Side-chain substitutions in a minibinder against an ABC transporter Uup C-terminal domain-containing protein

The binder covers a surface formed by two neighbouring helices of the target, an ABC transporter Uup C-terminal domain-containing protein from a Verrucomicrobiota bacterium. Alanines, leucines and a tyrosine lie there among charged and polar side chains. The 65-residue minibinder meets this surface with its second and third helices. All structures and outcomes described here are computed, and none rests on a binding measurement.

Target sequence: MDKSKATSARTALTAGSNGNDEDRVTAAPDRPVPGLREQKAQKRLEAETRNAVAKARREKEKRLHELEMKIAALEGQQKELAAALEDPTAYEPGGRATAINRDLSSLADDLARLTAEWENATALVAP

Starting binder sequence: DELAAELKELEEAMAKGGSRRELYKLMQKIQKKLLQRFEKDPNDEAIIKLMMAFVKIWVKILSDD

Computed backbone of the complex, before any changes:
Amino acid sequence: MDKSKATSARTALTAGSNGNDEDRVTAAPDRPVPGLREQKAQKRLEAETRNAVAKARREKEKRLHELEMKIAALEGQQKELAAALEDPTAYEPGGRATAINRDLSSLADDLARLTAEWENATALVAP
Amino acid sequence: DELAAELKELEEAMAKGGSRRELYKLMQKIQKKLLQRFEKDPNDEAIIKLMMAFVKIWVKILSDD
Repeated sequence: MDKSKATSARTALTAGSNGNDEDRVTAAPDRPVPGLREQKAQKRLEAETRNAVAKARREKEKRLHELEMKIAALEGQQKELAAALEDPTAYEPGGRATAINRDLSSLADDLARLTAEWENATALVAP
Repeated sequence: DELAAELKELEEAMAKGGSRRELYKLMQKIQKKLLQRFEKDPNDEAIIKLMMAFVKIWVKILSDD
């Protein structure tokens, strides 16, 4: 929820704790003291990167699930409409064959699009 | 006539166990042609028979999910 808030608080604490060694520098500055501030910054960046990757992965997995549910629902609708066309009375004057076939054509277009999106999302989620 | 050959092609693809995406492409192609012909002449019994044959195949494919 509040990654930026937690990160800001830790950044402030870390910087204040480690940045005040200049009042103790009486030796020649030809030997800087590397490492601790840089190590803390590196570890913070690594943690932020891990969190961003995990968030992106969860978002893509959620989208994959939503696509799968939509595909299953549309396939069920296709099955119902196709079954209605097995009835010869649908083809009589005033019957529903034209309307049902138009709905089936629209569902087929939607399924082709959703299946392509599902294939793309699957490739992105793979470990 | 052309549609009958395409229906045969769909039946053969289904029997071979083609990918679901390939079967859907073939079904969509055939379905759109049948709808166009049916709208132009809703009393064409040959087209109606082809539509009923196609729908039986379609329901079978959807049931194999």

Each mutant carries one substitution in the binder and is compared with the working design, the best so far, which is initially the starting sequence.

(1) M52Q leaves predicted binding about the same. In helix 3, Met52 rests against target Pro88 and Tyr91, whereas glutamine reaches only Tyr91. The Pro88 contact appears dispensable, and the working design keeps methionine.

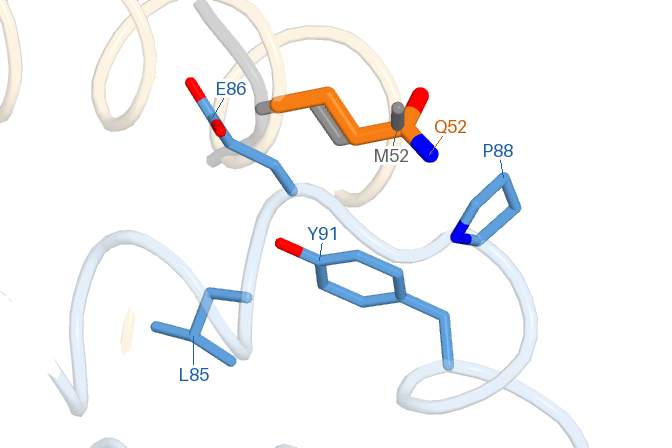
M52Q near target Leu85, Glu86, Pro88 and Tyr91, with the old side chain gray, the new one orange and target residues blue. Dashes in these pictures mark polar contacts in a single prediction; the description keeps to bonds found in a majority of the models.

(2) With Y24F, the modelled interface is essentially unchanged. Neither tyrosine nor phenylalanine at this helix 2 position holds a steady contact with the target, which may explain why removing the hydroxyl matters so little. Tyr24 stays.

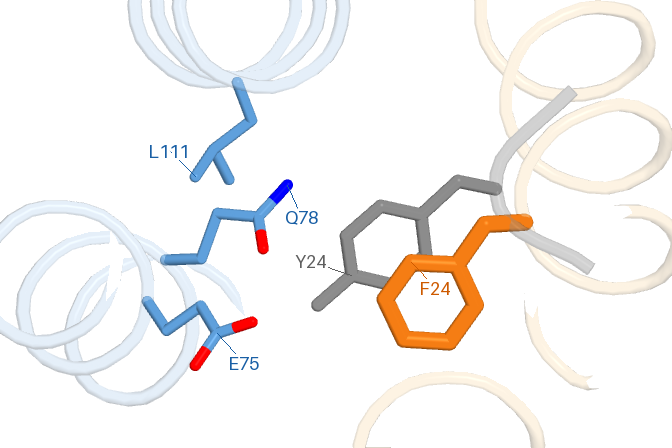
Y24F with target Glu75, Gln78 and Leu111.

(3) F38K makes predicted binding far weaker. Phe38, in helix 2, packs against target Tyr91, Ala97 and Thr98, and with lysine the binder can no longer be placed reliably. A charged, flexible chain is probably a poor substitute for a ring on this largely nonpolar patch. Phe38 is retained.

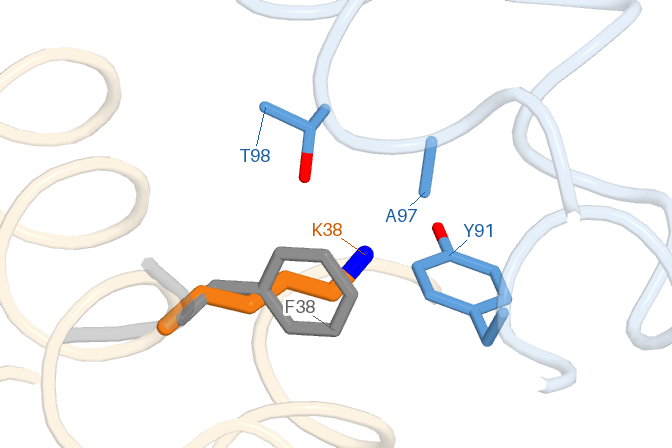
F38K, laid onto the earlier design's pose, with target Tyr91, Ala97 and Thr98.

(4) The substitution L35K improves the modelled interface. Leu35 in helix 2 lies against target Asn101 and Arg102, while lysine lies against Asn101 and Ser105, polar surroundings that may suit it better. Elsewhere, binder Arg21 gains packing on target Thr115 and Glu119, and binder Tyr24 on Glu75. These gains come with the loss of a hydrogen bond from binder Gln31 to Asn101 and the salt bridge from binder Glu39 to Arg102. This mutant becomes the working design.

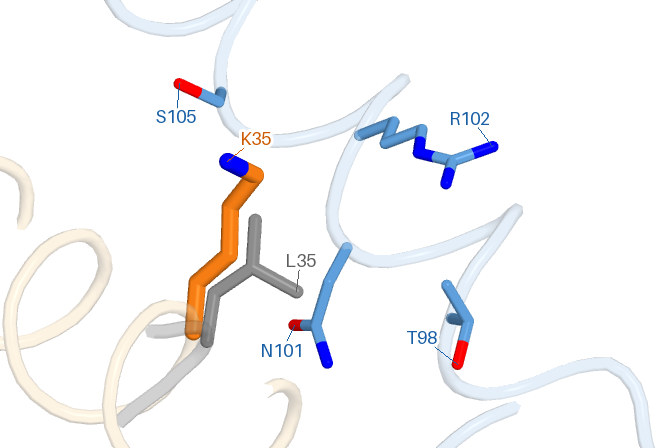
L35K with target Thr98, Asn101, Arg102 and Ser105.

(5) K35Y, at the same position, gives weaker predicted binding. Tyrosine keeps the contacts with target Asn101 and Ser105 and adds Arg102, and binder Val59 gains Glu86. However, binder Arg20 loses its salt bridge to Glu75, and Arg21 its packing on Thr115 and Glu119. The ring may shift the binder at the expense of that end of the interface, and Lys35 remains.

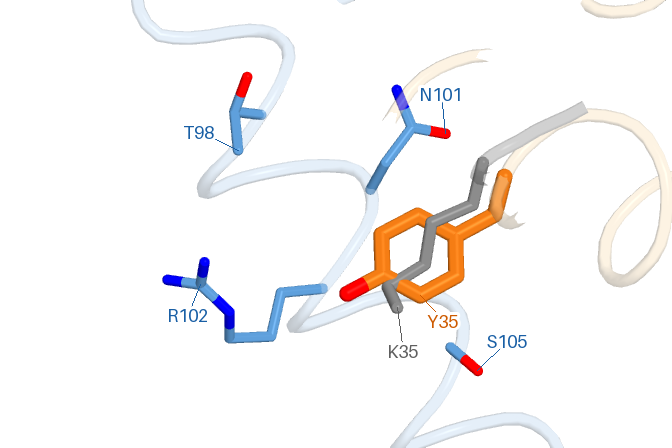
K35Y with target Thr98, Asn101, Arg102 and Ser105.

(6) On introducing S63W, the modelled interface deteriorates sharply. Ser63, near the end of helix 3, hydrogen-bonds to target Lys79, but the tryptophan mutant has no dependable bound arrangement. Both the loss of the hydroxyl and the bulk of the indole could contribute. Serine is kept.

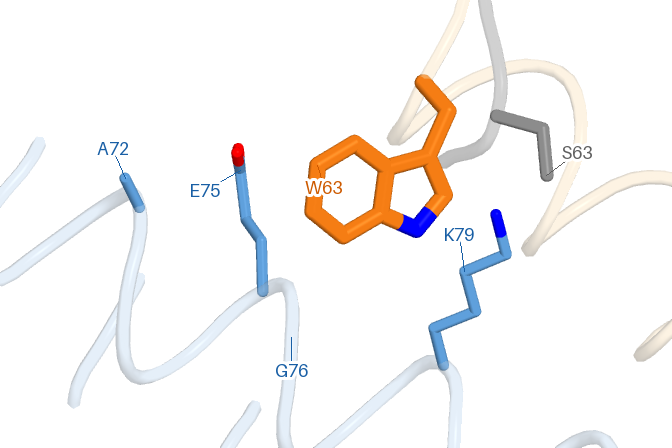
S63W with target Ala72, Glu75, Gly76 and Lys79.

(7) Y24Q strengthens predicted binding. In the current working design, Tyr24 hydrogen-bonds to target Glu75 and packs against Glu75 and Leu111. Glutamine instead hydrogen-bonds to Gln78. Binder Gln31 regains its bond to Asn101 but stops packing on Ser105, while binder Gln28 loses its bond to Asp109 and Leu62 its contact with Glu75. A flexible amide plausibly fits this polar spot better than either aromatic ring. The substitution is carried forward.

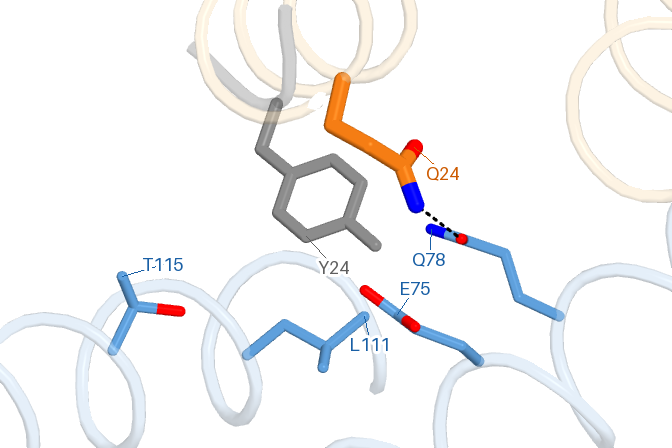
Y24Q with target Glu75, Gln78, Leu111 and Thr115.

(8) M52Q, now alongside Lys35 and Gln24, again makes no appreciable difference to predicted binding. Glutamine keeps target Tyr91 and gives up Pro88, and binder Trp58 loses contact with Ala82. Neither loss seems costly, and the working design is unaltered.

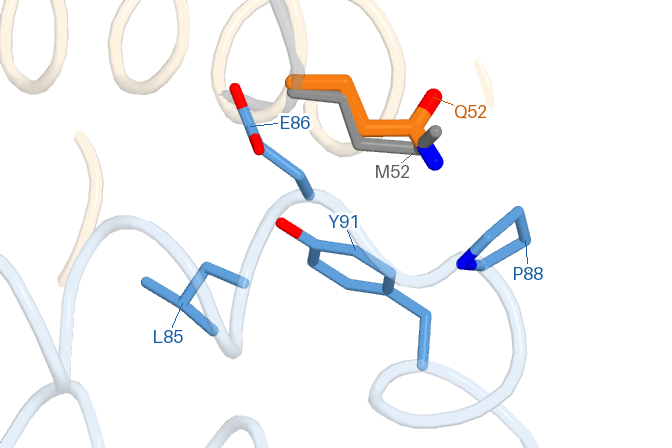
M52Q with target Leu85, Glu86, Pro88 and Tyr91.

(9) With V55Y, the modelled interface deteriorates. Val55, in the middle of helix 3, sits against target Ala82, Leu85 and Glu86. Tyrosine trades Glu86 for Leu104 and adds a hydrogen bond to Asn101, but binder Gln31 and Trp58 both lose Leu104, and Gln24 loses its bond to Gln78. The larger side chain seems to win its contacts by displacing its neighbours, so valine stays.

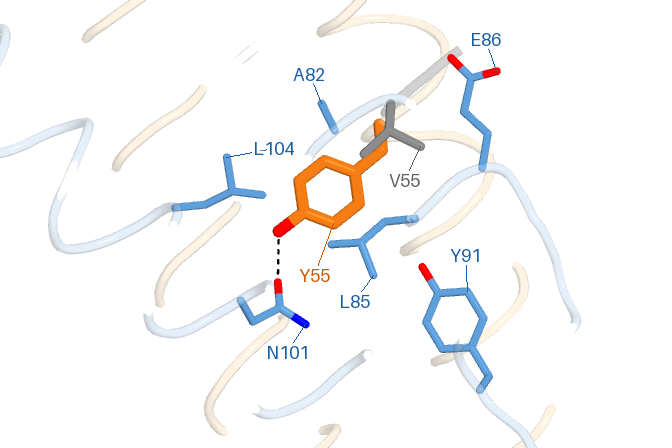
V55Y with target Ala82, Leu85, Glu86, Tyr91, Asn101 and Leu104.

(10) M14F has little effect on predicted binding. The position lies in helix 1, where neither methionine nor phenylalanine steadily touches the target. The substitution is not adopted.

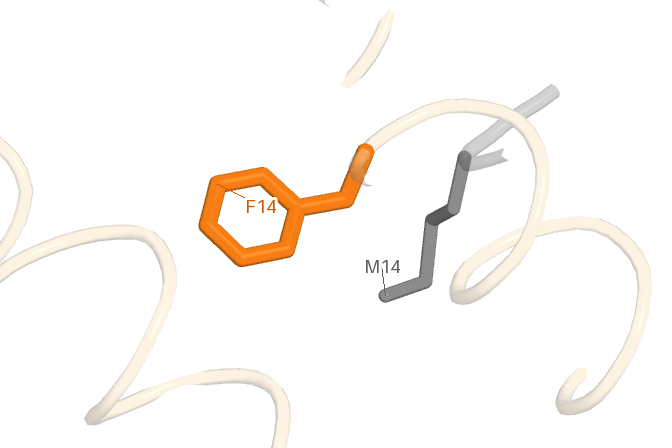
M14F, with no target residue close enough to be drawn.

(11) For Q28S, the modelled interface holds roughly level. Gln28 in helix 2 packs against target Ala108, which the shorter serine only grazes. This contact apparently contributes little, and the working design retains glutamine.

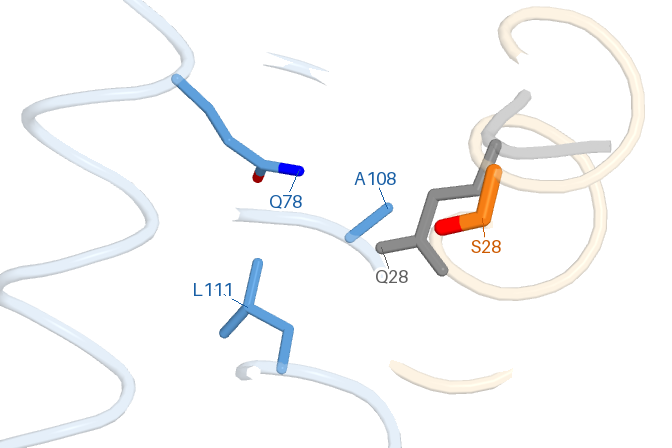
Q28S with target Gln78, Ala108 and Leu111.

(12) M52R yields predicted binding similar to that of the working design. Like methionine, arginine lays a long, flexible chain against target Pro88 and Tyr91. It also hydrogen-bonds to the backbone of Glu86, without evident benefit, and Met52 remains.

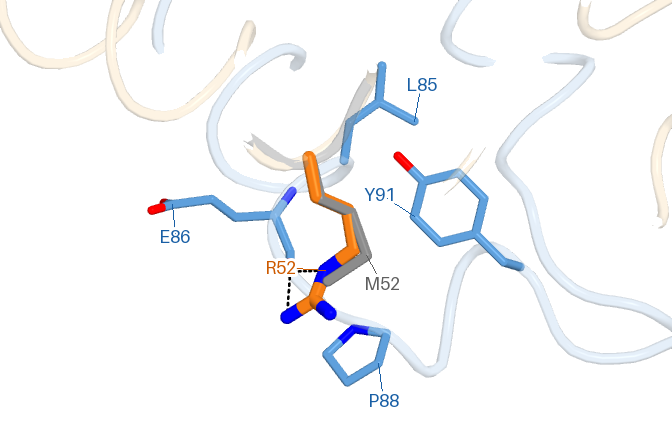
M52R with target Leu85, Glu86, Pro88 and Tyr91.

(13) M52F leads to much weaker predicted binding. Phenylalanine keeps target Pro88 and Tyr91 and adds Glu86, while binder Lys56 loses its contact with Glu86. These small shifts do not explain so large an effect. Since methionine, glutamine and arginine are all tolerated, the site may need a side chain that can bend. The mutant is set aside.

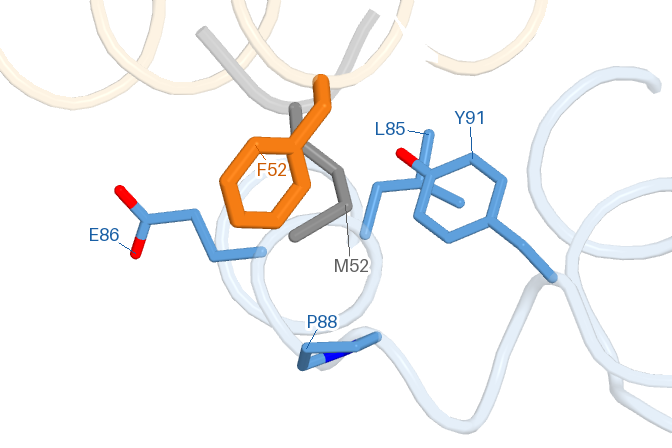
M52F with target Leu85, Glu86, Pro88 and Tyr91.

(14) V59A weakens predicted binding. Val59 in helix 3 covers target Ala82 and Ala83, whereas alanine leaves both and only brushes Glu86. Opposite such small residues, the binder probably has to supply the nonpolar volume that closes the gap. Valine is retained.

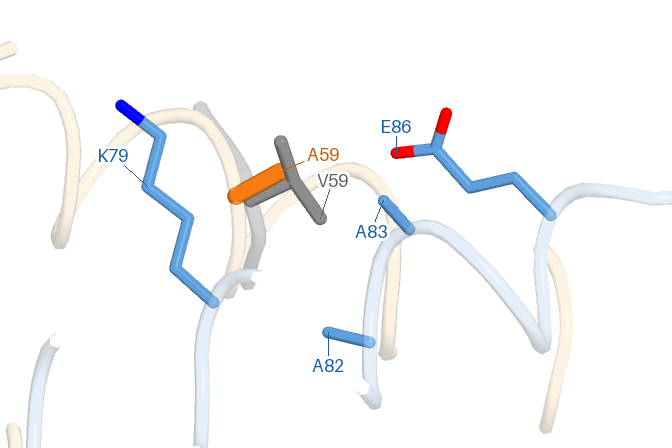
V59A with target Lys79, Ala82, Ala83 and Glu86.

(15) With W58M, the modelled interface improves. Trp58 in helix 3 packs against target Gln78, Ala82 and Leu104, and methionine keeps Gln78 and Ala82. Helix 2 gains packing, with binder Gln28 on Ala112, Gln31 on Ser105 and Phe38 on Asn101. Gln31 gives up hydrogen bonds to Ser105 and the Asn101 backbone, and binder Lys32 loses its salt bridge to Asp109. The slimmer side chain may let the helices settle more snugly. Met58 enters the working design.

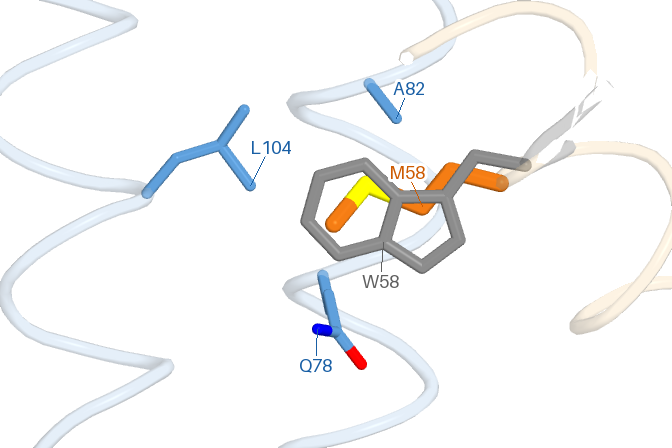
W58M with target Gln78, Ala82 and Leu104.

(16) After Q31P, predicted binding is drastically weaker. Gln31 hydrogen-bonds to target Asn101 and packs against Leu104 and Ser105, but the proline mutant finds no convincing position on the target. Proline lacks both the side-chain amide and a backbone NH, so it may distort helix 2 as well as remove contacts. Gln31 is kept.

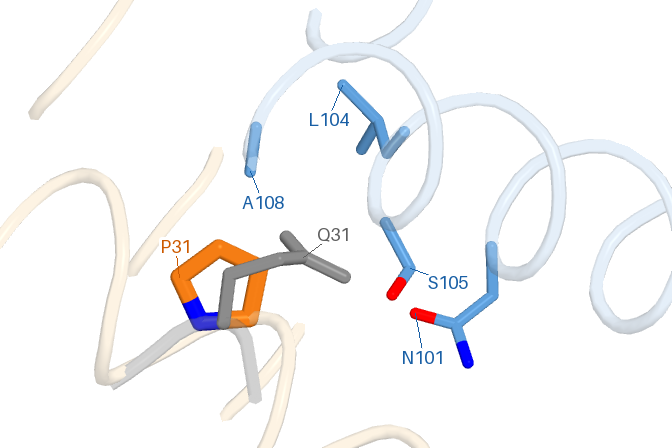
Q31P, laid onto the earlier design's pose, with target Asn101, Leu104, Ser105 and Ala108.

The best design overall combines L35K, Y24Q and W58M. Its predicted binding is far stronger than that of the starting sequence, and its interface is modelled with confidence.

Final binder sequence: DELAAELKELEEAMAKGGSRRELQKLMQKIQKKLKQRFEKDPNDEAIIKLMMAFVKIMVKILSDD

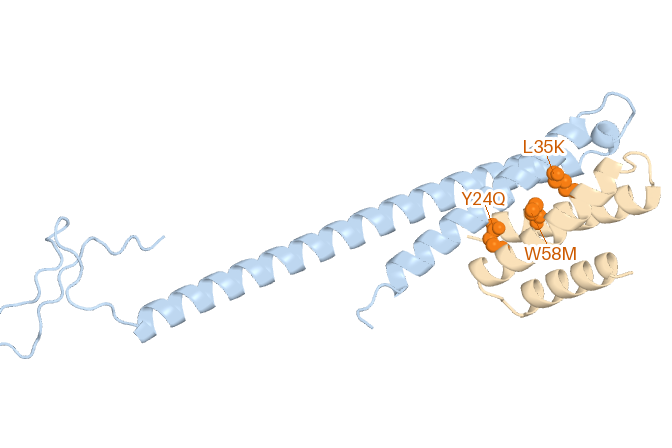
The final complex, with the target pale blue, the binder pale orange and the side chains that differ from the start as orange spheres.

The predictions favor a binder with well-fitted nonpolar side chains bordered by polar ones. Phe38 supplies a ring against target Tyr91, Ala97 and Thr98, with binder Ile48, Met51 and Met52 also surrounding Tyr91. Along target Gln78 to Glu86, moderate size is preferred, with valine at binder positions 55 and 59 and methionine at 58. Position 52 accepts flexible chains of varied polarity, while the changes tried at 14 and 28 matter little.

On the polar surface, the models favor binder Gln24 bonding to target Glu75 and Gln78, Gln31 to Asn101, and Ser63 to Lys79, with Lys35 beside Ser105. The final model also has salt bridges from binder Arg20, Arg21 and Glu39 to target Glu75, Glu119 and Arg102, respectively, although no mutant tests these directly. The predictions argue against lysine at 38, proline at 31, alanine at 59, and aromatic rings at 24, 35, 52, 55, 58 and 63, even where a ring makes more local contacts.